Client: How does a small helical binder cover a greasy patch while satisfying the polar groups around its rim? The site belongs to an anti-sigma factor antagonist from Micromonospora.

Target: MPVIRVGGDLAYTTASPLRSEIDRELQAGPATLVLDFANLQFIDSTGLSIIVHTWREGLRDGVTLRLRAVPRFLETILDMTGVTNLLARSTSGDAPLGTEPDGQPTVTA

Starting minibinder: PSKEEEKELKEKIKILKRFFRNTVKSMKLMGLKTEEEKLDYFKDELKKIGVNSYLSEEELSKLFKEVLNE

This is the structural model for those sequences.
């Protein structure tokens, strides 16, 4: 299960290397991709768009996106912009087998 | 709404406005010059996200305009 650690700034100025890393991990075809935000300090709309785009690409490719260690400011931004609701639409099942196992509507730390 | 709910909403809006200020900084680095250019870019970004949020697209745009005029 690949984990991409997104620390410091998730923004226009830092977007290109992160997009490349995400694309590489999605091409490997994992069941789950984790974005870890434990050290995230800053986000702009480019950063938010990367999260949404990663989710859409994962949905298309059968890869479940999970957000881990989401700080309160990011959780608030995701809630207020509707991204939390968007991401929850693909993770409705709690079934242990034959579905996305533990795809959680809870994306908090 | 209760007093506790109003206080929580105010704090959430404060965080959201900081996110908008971060976005305006990036828009300047992208070379967007006018308020109209920035608002158009912002609205396009909202469409990509799919506005299904606590705040409507109109409310989000209003808050963004407030940030542009600071």
């Amino acid at each position: 299960m690949p984990v991409i650690r997104v620390g410091g700034d998730l923004a226009y100025t830092t977007a290109s290397p992160l997009r490349s890393e995400i694309d590489r991990e999605l091409q490997a075809g994992p069941a789950t991709l984790v974005l870890d935000f434990a050290n995230l300090q800053f986000i702009d709309s480019t950063g938010l768009s990367i999260i949404v785009h990663t989710w859409r690409e994962g949905l298309r490719d059968g890869v479940t996106l999970r957000l881990r260690a989401v700080p309160r400011f990011l959780e608030t931004i995701l809630d207020m912009t509707g991204v939390t609701n968007l991401l929850a639409r693909s993770t409705s099942g709690d079934a242990p087998l034959g579905t996305e196992p533990d795809g959680q509507p809870t994306v908090t730390a | 709404p209760s007093k506790e709910e109003e206080k929580e909403l105010k704090e959430k809006i404060k965080i959201l406005k900081r996110f908008f200020r971060n976005t305006v900084k990036s828009m300047k680095l992208m070379g967007l010059k006018t308020e109209e250019e920035k608002l158009d870019y912002f609205k396009d970004e909202l469409k990509k996200i799919g506005v299904n949020s606590y705040l409507s697209e109109e409310e989000l745009s209003k808050l963004f305009k407030e940030v542009l005029n600071e």

Consultant: Structures and binding outcomes alike are computed here, not measured. Each step changes the incumbent, the best binder so far.

Client: What about glycine 50 to tyrosine with asparagine 52 to leucine?

Consultant: The pair is less likely to bind, by the model. In the binder's loop, Tyr50 finds no steady partner and Leu52 keeps the backbone hydrogen bond to target Asn85, so contacts don't explain the loss.

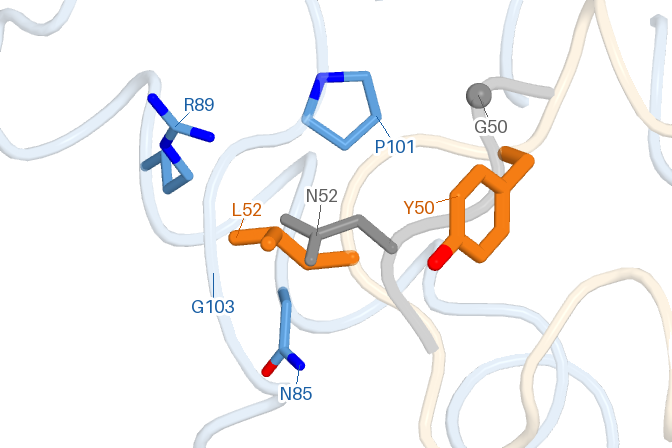
Asparagine 52 to leucine and glycine 50 to tyrosine near target Asn85 and Arg89, with the old binder overlaid on the new pose (old side chains gray, new orange, target blue). Here and below, any dashes link polar atoms that lie close in one sampled model; the text counts only contacts that most of the models share.

Client: Isoleucine 15 to valine with valine 51 to glycine?

Consultant: By the model, this is more likely to bind, and it becomes the incumbent. The smaller Val15, on helix 1, still nestles against target Phe73, Thr76 and Ile77, while Gly51 brushes target Gly82. Glycine may let the loop settle, but neither change is isolated.

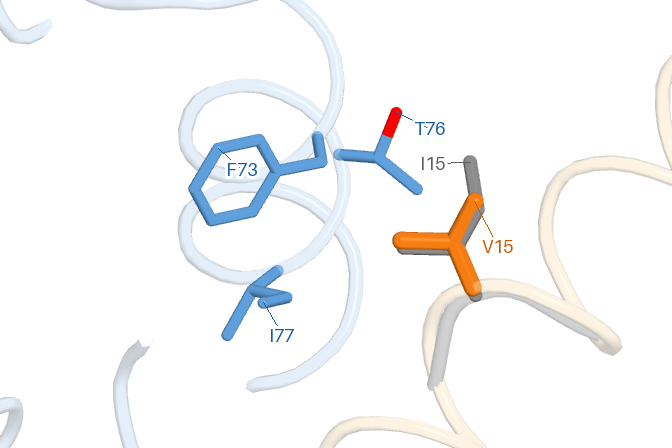
Isoleucine 15 to valine beside target Phe73, Thr76 and Ile77.

Client: Glycine 50 to tryptophan with serine 53 to isoleucine?

Consultant: Predicted binding becomes far less likely. Trp50 reaches target Arg56 and Leu86, and Ile53 retains target Thr81, but binder Asn52 loses its bond to target Asn85. The bulk may displace the loop.

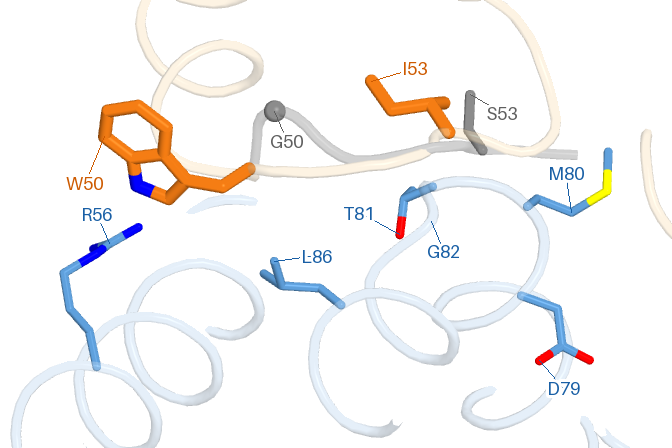
Serine 53 to isoleucine and glycine 50 to tryptophan near target Arg56, Thr81 and Leu86.

Client: Methionine 30 to valine, isoleucine 49 to phenylalanine and leucine 55 to methionine?

Consultant: The model finds that less likely to bind. Val30 and Met55 keep target Tyr12 and Met80, respectively. On helix 2, Phe49 trades target Thr81 and Gly82 for Leu48 and Ser49, possibly a poorer fit.

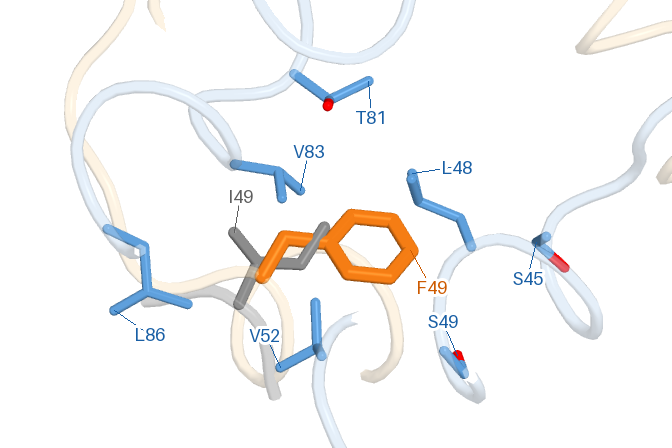
Isoleucine 49 to phenylalanine among target Leu48, Ser49 and Val83.

Client: Leucine 29 to alanine, glutamate 45 to lysine and leucine 60 to lysine?

Consultant: Binding is less likely, by the model. All three keep their partners, but binder Ser26 slips off target Tyr12. Alanine may cover that ring less well than leucine.

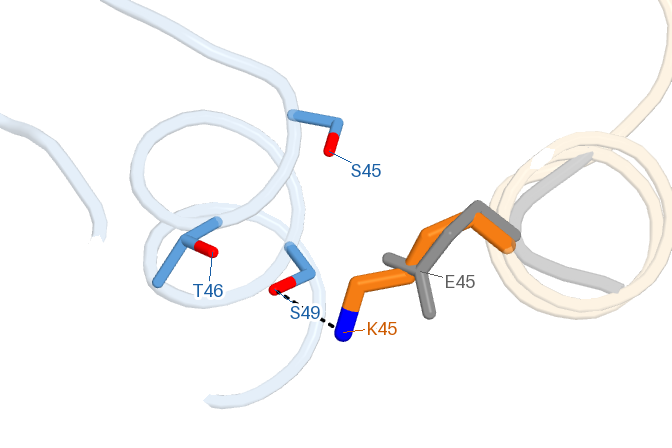
Glutamate 45 to lysine beside target Ser45, Thr46 and Ser49.

Client: Valine 15 to asparagine with methionine 30 to valine?

Consultant: This is far less likely to bind, by the model. Val30 still meets target Tyr12, but Asn15 loses target Ile77. A polar amide probably suits that greasy patch poorly.

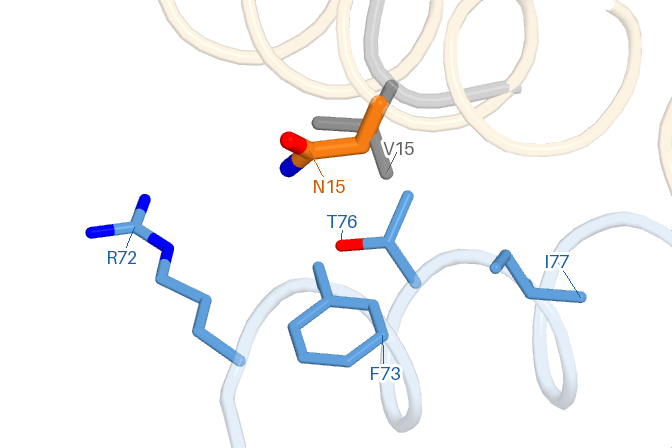
Valine 15 to asparagine near target Phe73, Thr76 and Ile77.

Client: Isoleucine 13 to valine, phenylalanine 19 to aspartate and serine 53 to glutamate?

Consultant: The model rates binding far less likely and cannot place the binder reliably. Phe19 ordinarily lies against target Ile43, Asp44, Ser45, Leu48 and Ile77. Burying a carboxylate there, beside another acid, is a plausible cause.

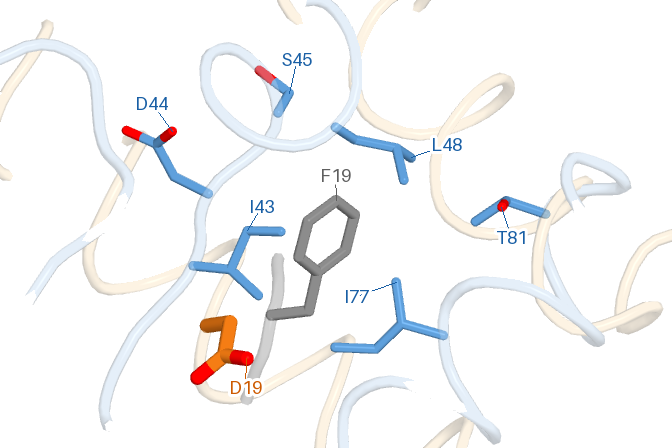
Phenylalanine 19 to aspartate, overlaid on the earlier pose, near target Ile43, Asp44 and Leu48.

Client: Phenylalanine 19 to isoleucine with lysine 48 to glutamine?

Consultant: That too is far less likely to bind, by the model. Ile19 gains target Phe73 but loses Ile43, Ser45 and Leu48, while Gln48 drops the backbone bond to target Arg56. Being hydrophobic seems insufficient at position 19 without the ring's reach.

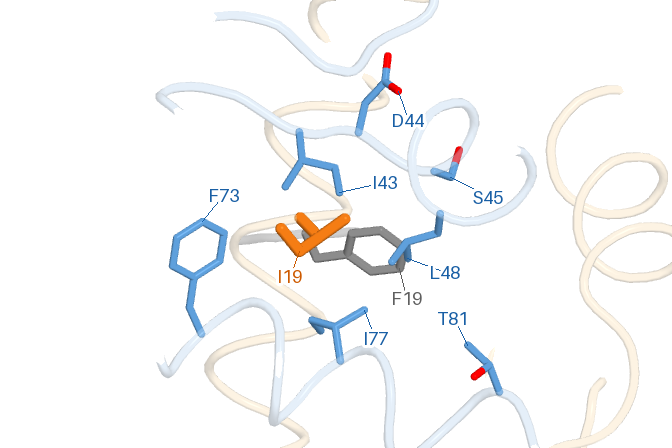
Phenylalanine 19 to isoleucine among target Ile43, Leu48, Phe73 and Ile77.

Client: Asparagine 22 to tyrosine, methionine 30 to isoleucine and glycine 51 to serine?

Consultant: Modelled binding is far less likely. Tyr22 stays against target Phe42 and Asp44 but lacks the amide's hydrogen bond to the target's Ile43 backbone, probably a costly loss. Ile30 retains target Tyr12, and Ser51 has no steady partner.

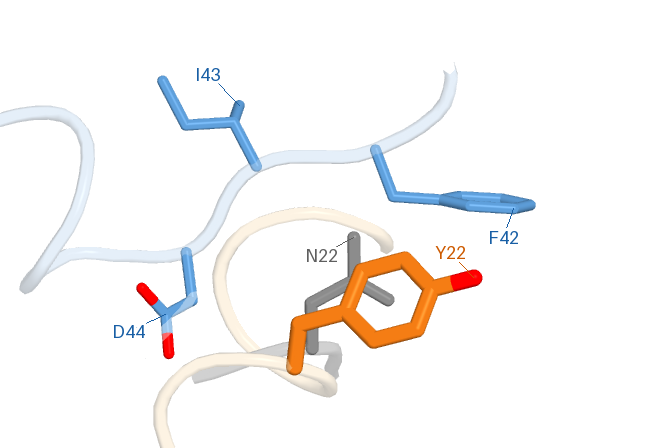
Asparagine 22 to tyrosine beside target Phe42, Ile43 and Asp44.

Client: Methionine 30 to histidine with lysine 48 to glutamate?

Consultant: They leave the design less likely to bind, by the model. His30 adds a hydrogen bond to target Tyr12, and Glu48 keeps its backbone bond. However, binder Ser26 leaves that tyrosine and binder Glu45 loses target Ser49, perhaps outweighing the gain.

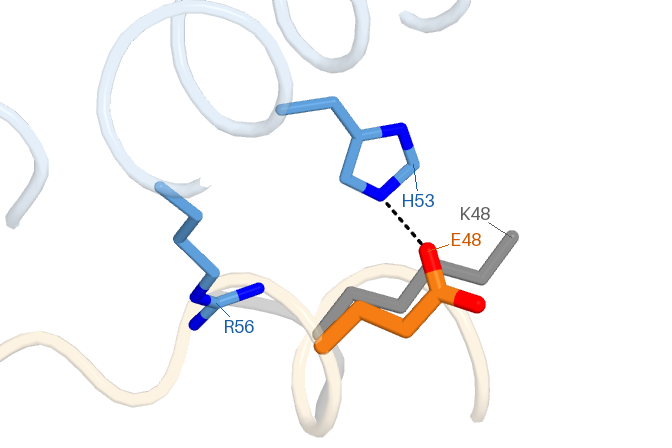
Lysine 48 to glutamate near target His53 and Arg56.

Client: Threonine 23 to histidine with tyrosine 54 to threonine?

Consultant: By the model, binding is far less likely. His23 bonds to target Ser45, but no longer to its backbone, and Thr54 only grazes target Asp79 and Met80. Losing either the backbone bond or tyrosine's cover of that methionine could matter.

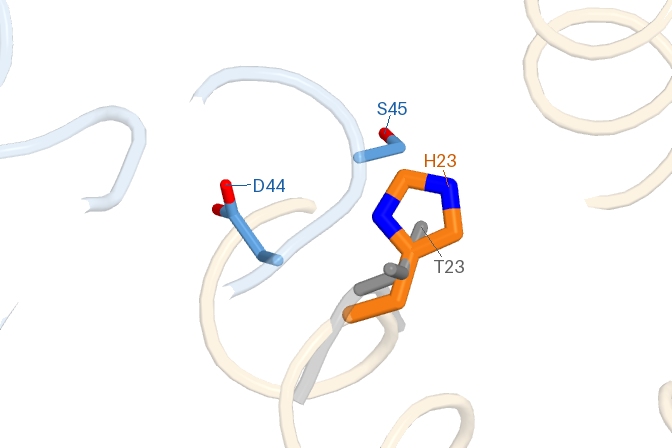
Threonine 23 to histidine beside target Asp44 and Ser45.

Client: Leucine 9 to isoleucine with leucine 29 to asparagine?

Consultant: The result is predicted to be less likely to bind. Ile9 gives up a faint touch on target Met80. Asn29 reaches target Thr13 as well as Tyr12, but an amide may suit the ring less than leucine does.

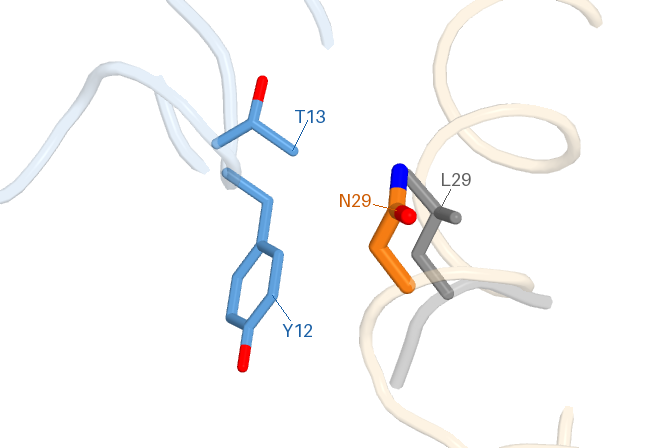
Leucine 29 to asparagine beside target Tyr12 and Thr13.

Client: Lysine 25 to alanine with lysine 48 to alanine?

Consultant: This is more likely to bind, by the model, and both carry forward. Position 25 has no steady partner either way. Ala48 keeps its backbone bond to target Arg56, binder Ile49 adds another, and binder Glu45 switches from target Ser49 to Ser45. Removing positive charge near the arginine may help.

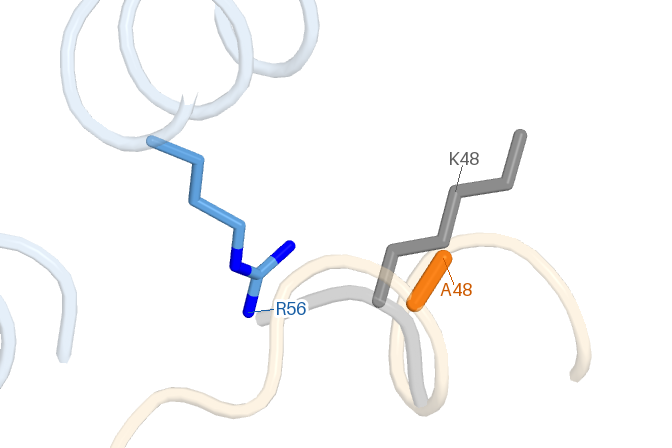
Lysine 48 to alanine beside target Arg56.

Client: Asparagine 22 to leucine, glycine 51 to tyrosine and leucine 55 to tyrosine?

Consultant: Binding becomes far less likely, by the model, with no dependable arrangement to inspect. Leucine cannot supply asparagine's side-chain bond to target Ile43, and the tyrosines might crowd the loop.

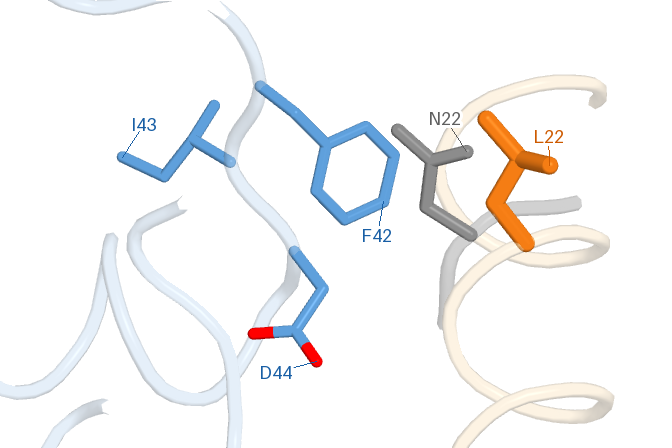
Asparagine 22 to leucine near target Phe42, Ile43 and Asp44.

Client: Phenylalanine 19 to isoleucine with threonine 23 to isoleucine?

Consultant: The model judges this far less likely to bind, and its placement is uncertain. Removing both the ring and the hydroxyl beside target Ser45 probably unseats helix 1.

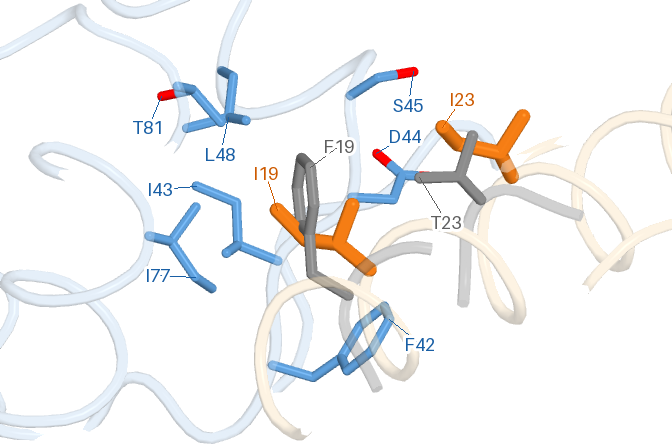
Phenylalanine 19 and threonine 23, each to isoleucine, near target Ile43, Ser45 and Leu48.

Client: Lysine 10 to glutamine with leucine 60 to lysine?

Consultant: It is about as likely to bind, by the model, so the incumbent stays. Position 10 makes no lasting contact, and position 60, on helix 3, only skims the target around Met80 with either side chain.

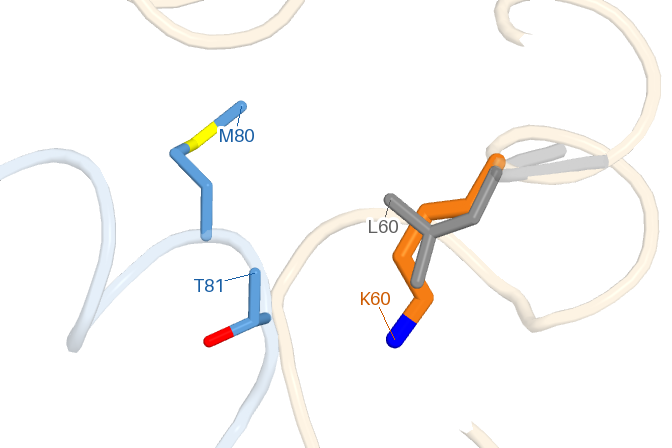
Leucine 60 to lysine near target Met80 and Thr81.

Client: Tyrosine 41 to lysine, leucine 60 to lysine and lysine 62 to glutamate?

Consultant: Together they are more likely to bind, by the model, and are kept. Positions 41 and 62 lack steady target contacts before and after, and Lys60 just brushes target Met80 and Thr81. The contacts leave this gain unexplained.

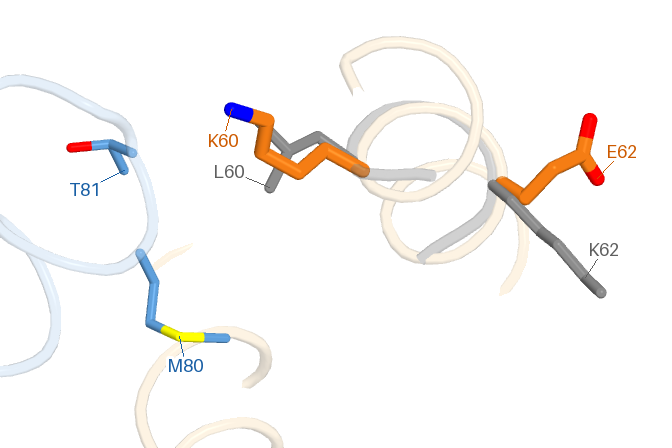
Leucine 60 to lysine and lysine 62 to glutamate, with target Met80 and Thr81.

Client: Which design is best overall?

Consultant: This incumbent, carrying Val15, Ala25, Lys41, Ala48, Gly51, Lys60 and Glu62. By the model, it is far more likely to bind than the start, with a confidently predicted interface.

Its sequence: PSKEEEKELKEKIKVLKRFFRNTVASMKLMGLKTEEEKLDKFKDELKAIGGNSYLSEEEKSELFKEVLNE

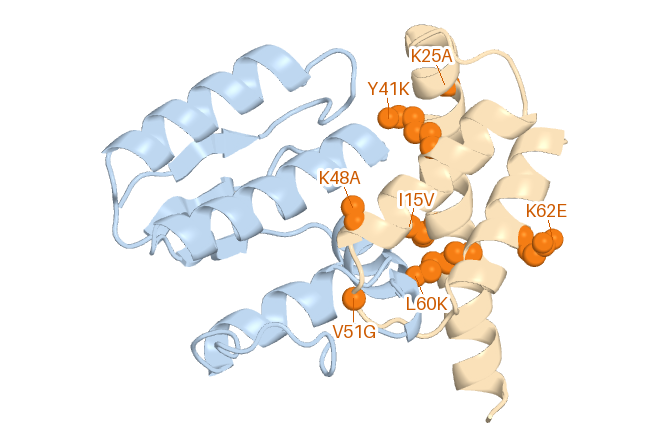
The final complex, with target pale blue, binder pale orange and side chains differing from the start as orange spheres.

Client: So what does this target want?

Consultant: The changes come in groups, so individual preferences are inferred. On the binder's helix 1, the predictions favor aromatic Phe19 between target Ile43, Leu48 and Ile77, a compact hydrophobe at 15, and nonpolar Leu29 and Met30 against target Tyr12. Small polar Asn22 and Thr23 bond to the target's backbone, while binder Lys12, Leu16 and Leu55 cover target Met80.

Further along the binder, they favor alanine at 48 and isoleucine at 49, whose backbones meet target Arg56, and glycine at 51. They disfavor polarity at 15 or 29, losing the ring at 19, replacing the hydrogen-bonding side chains at 22 and 23, and bulky aromatics at 49 through 51.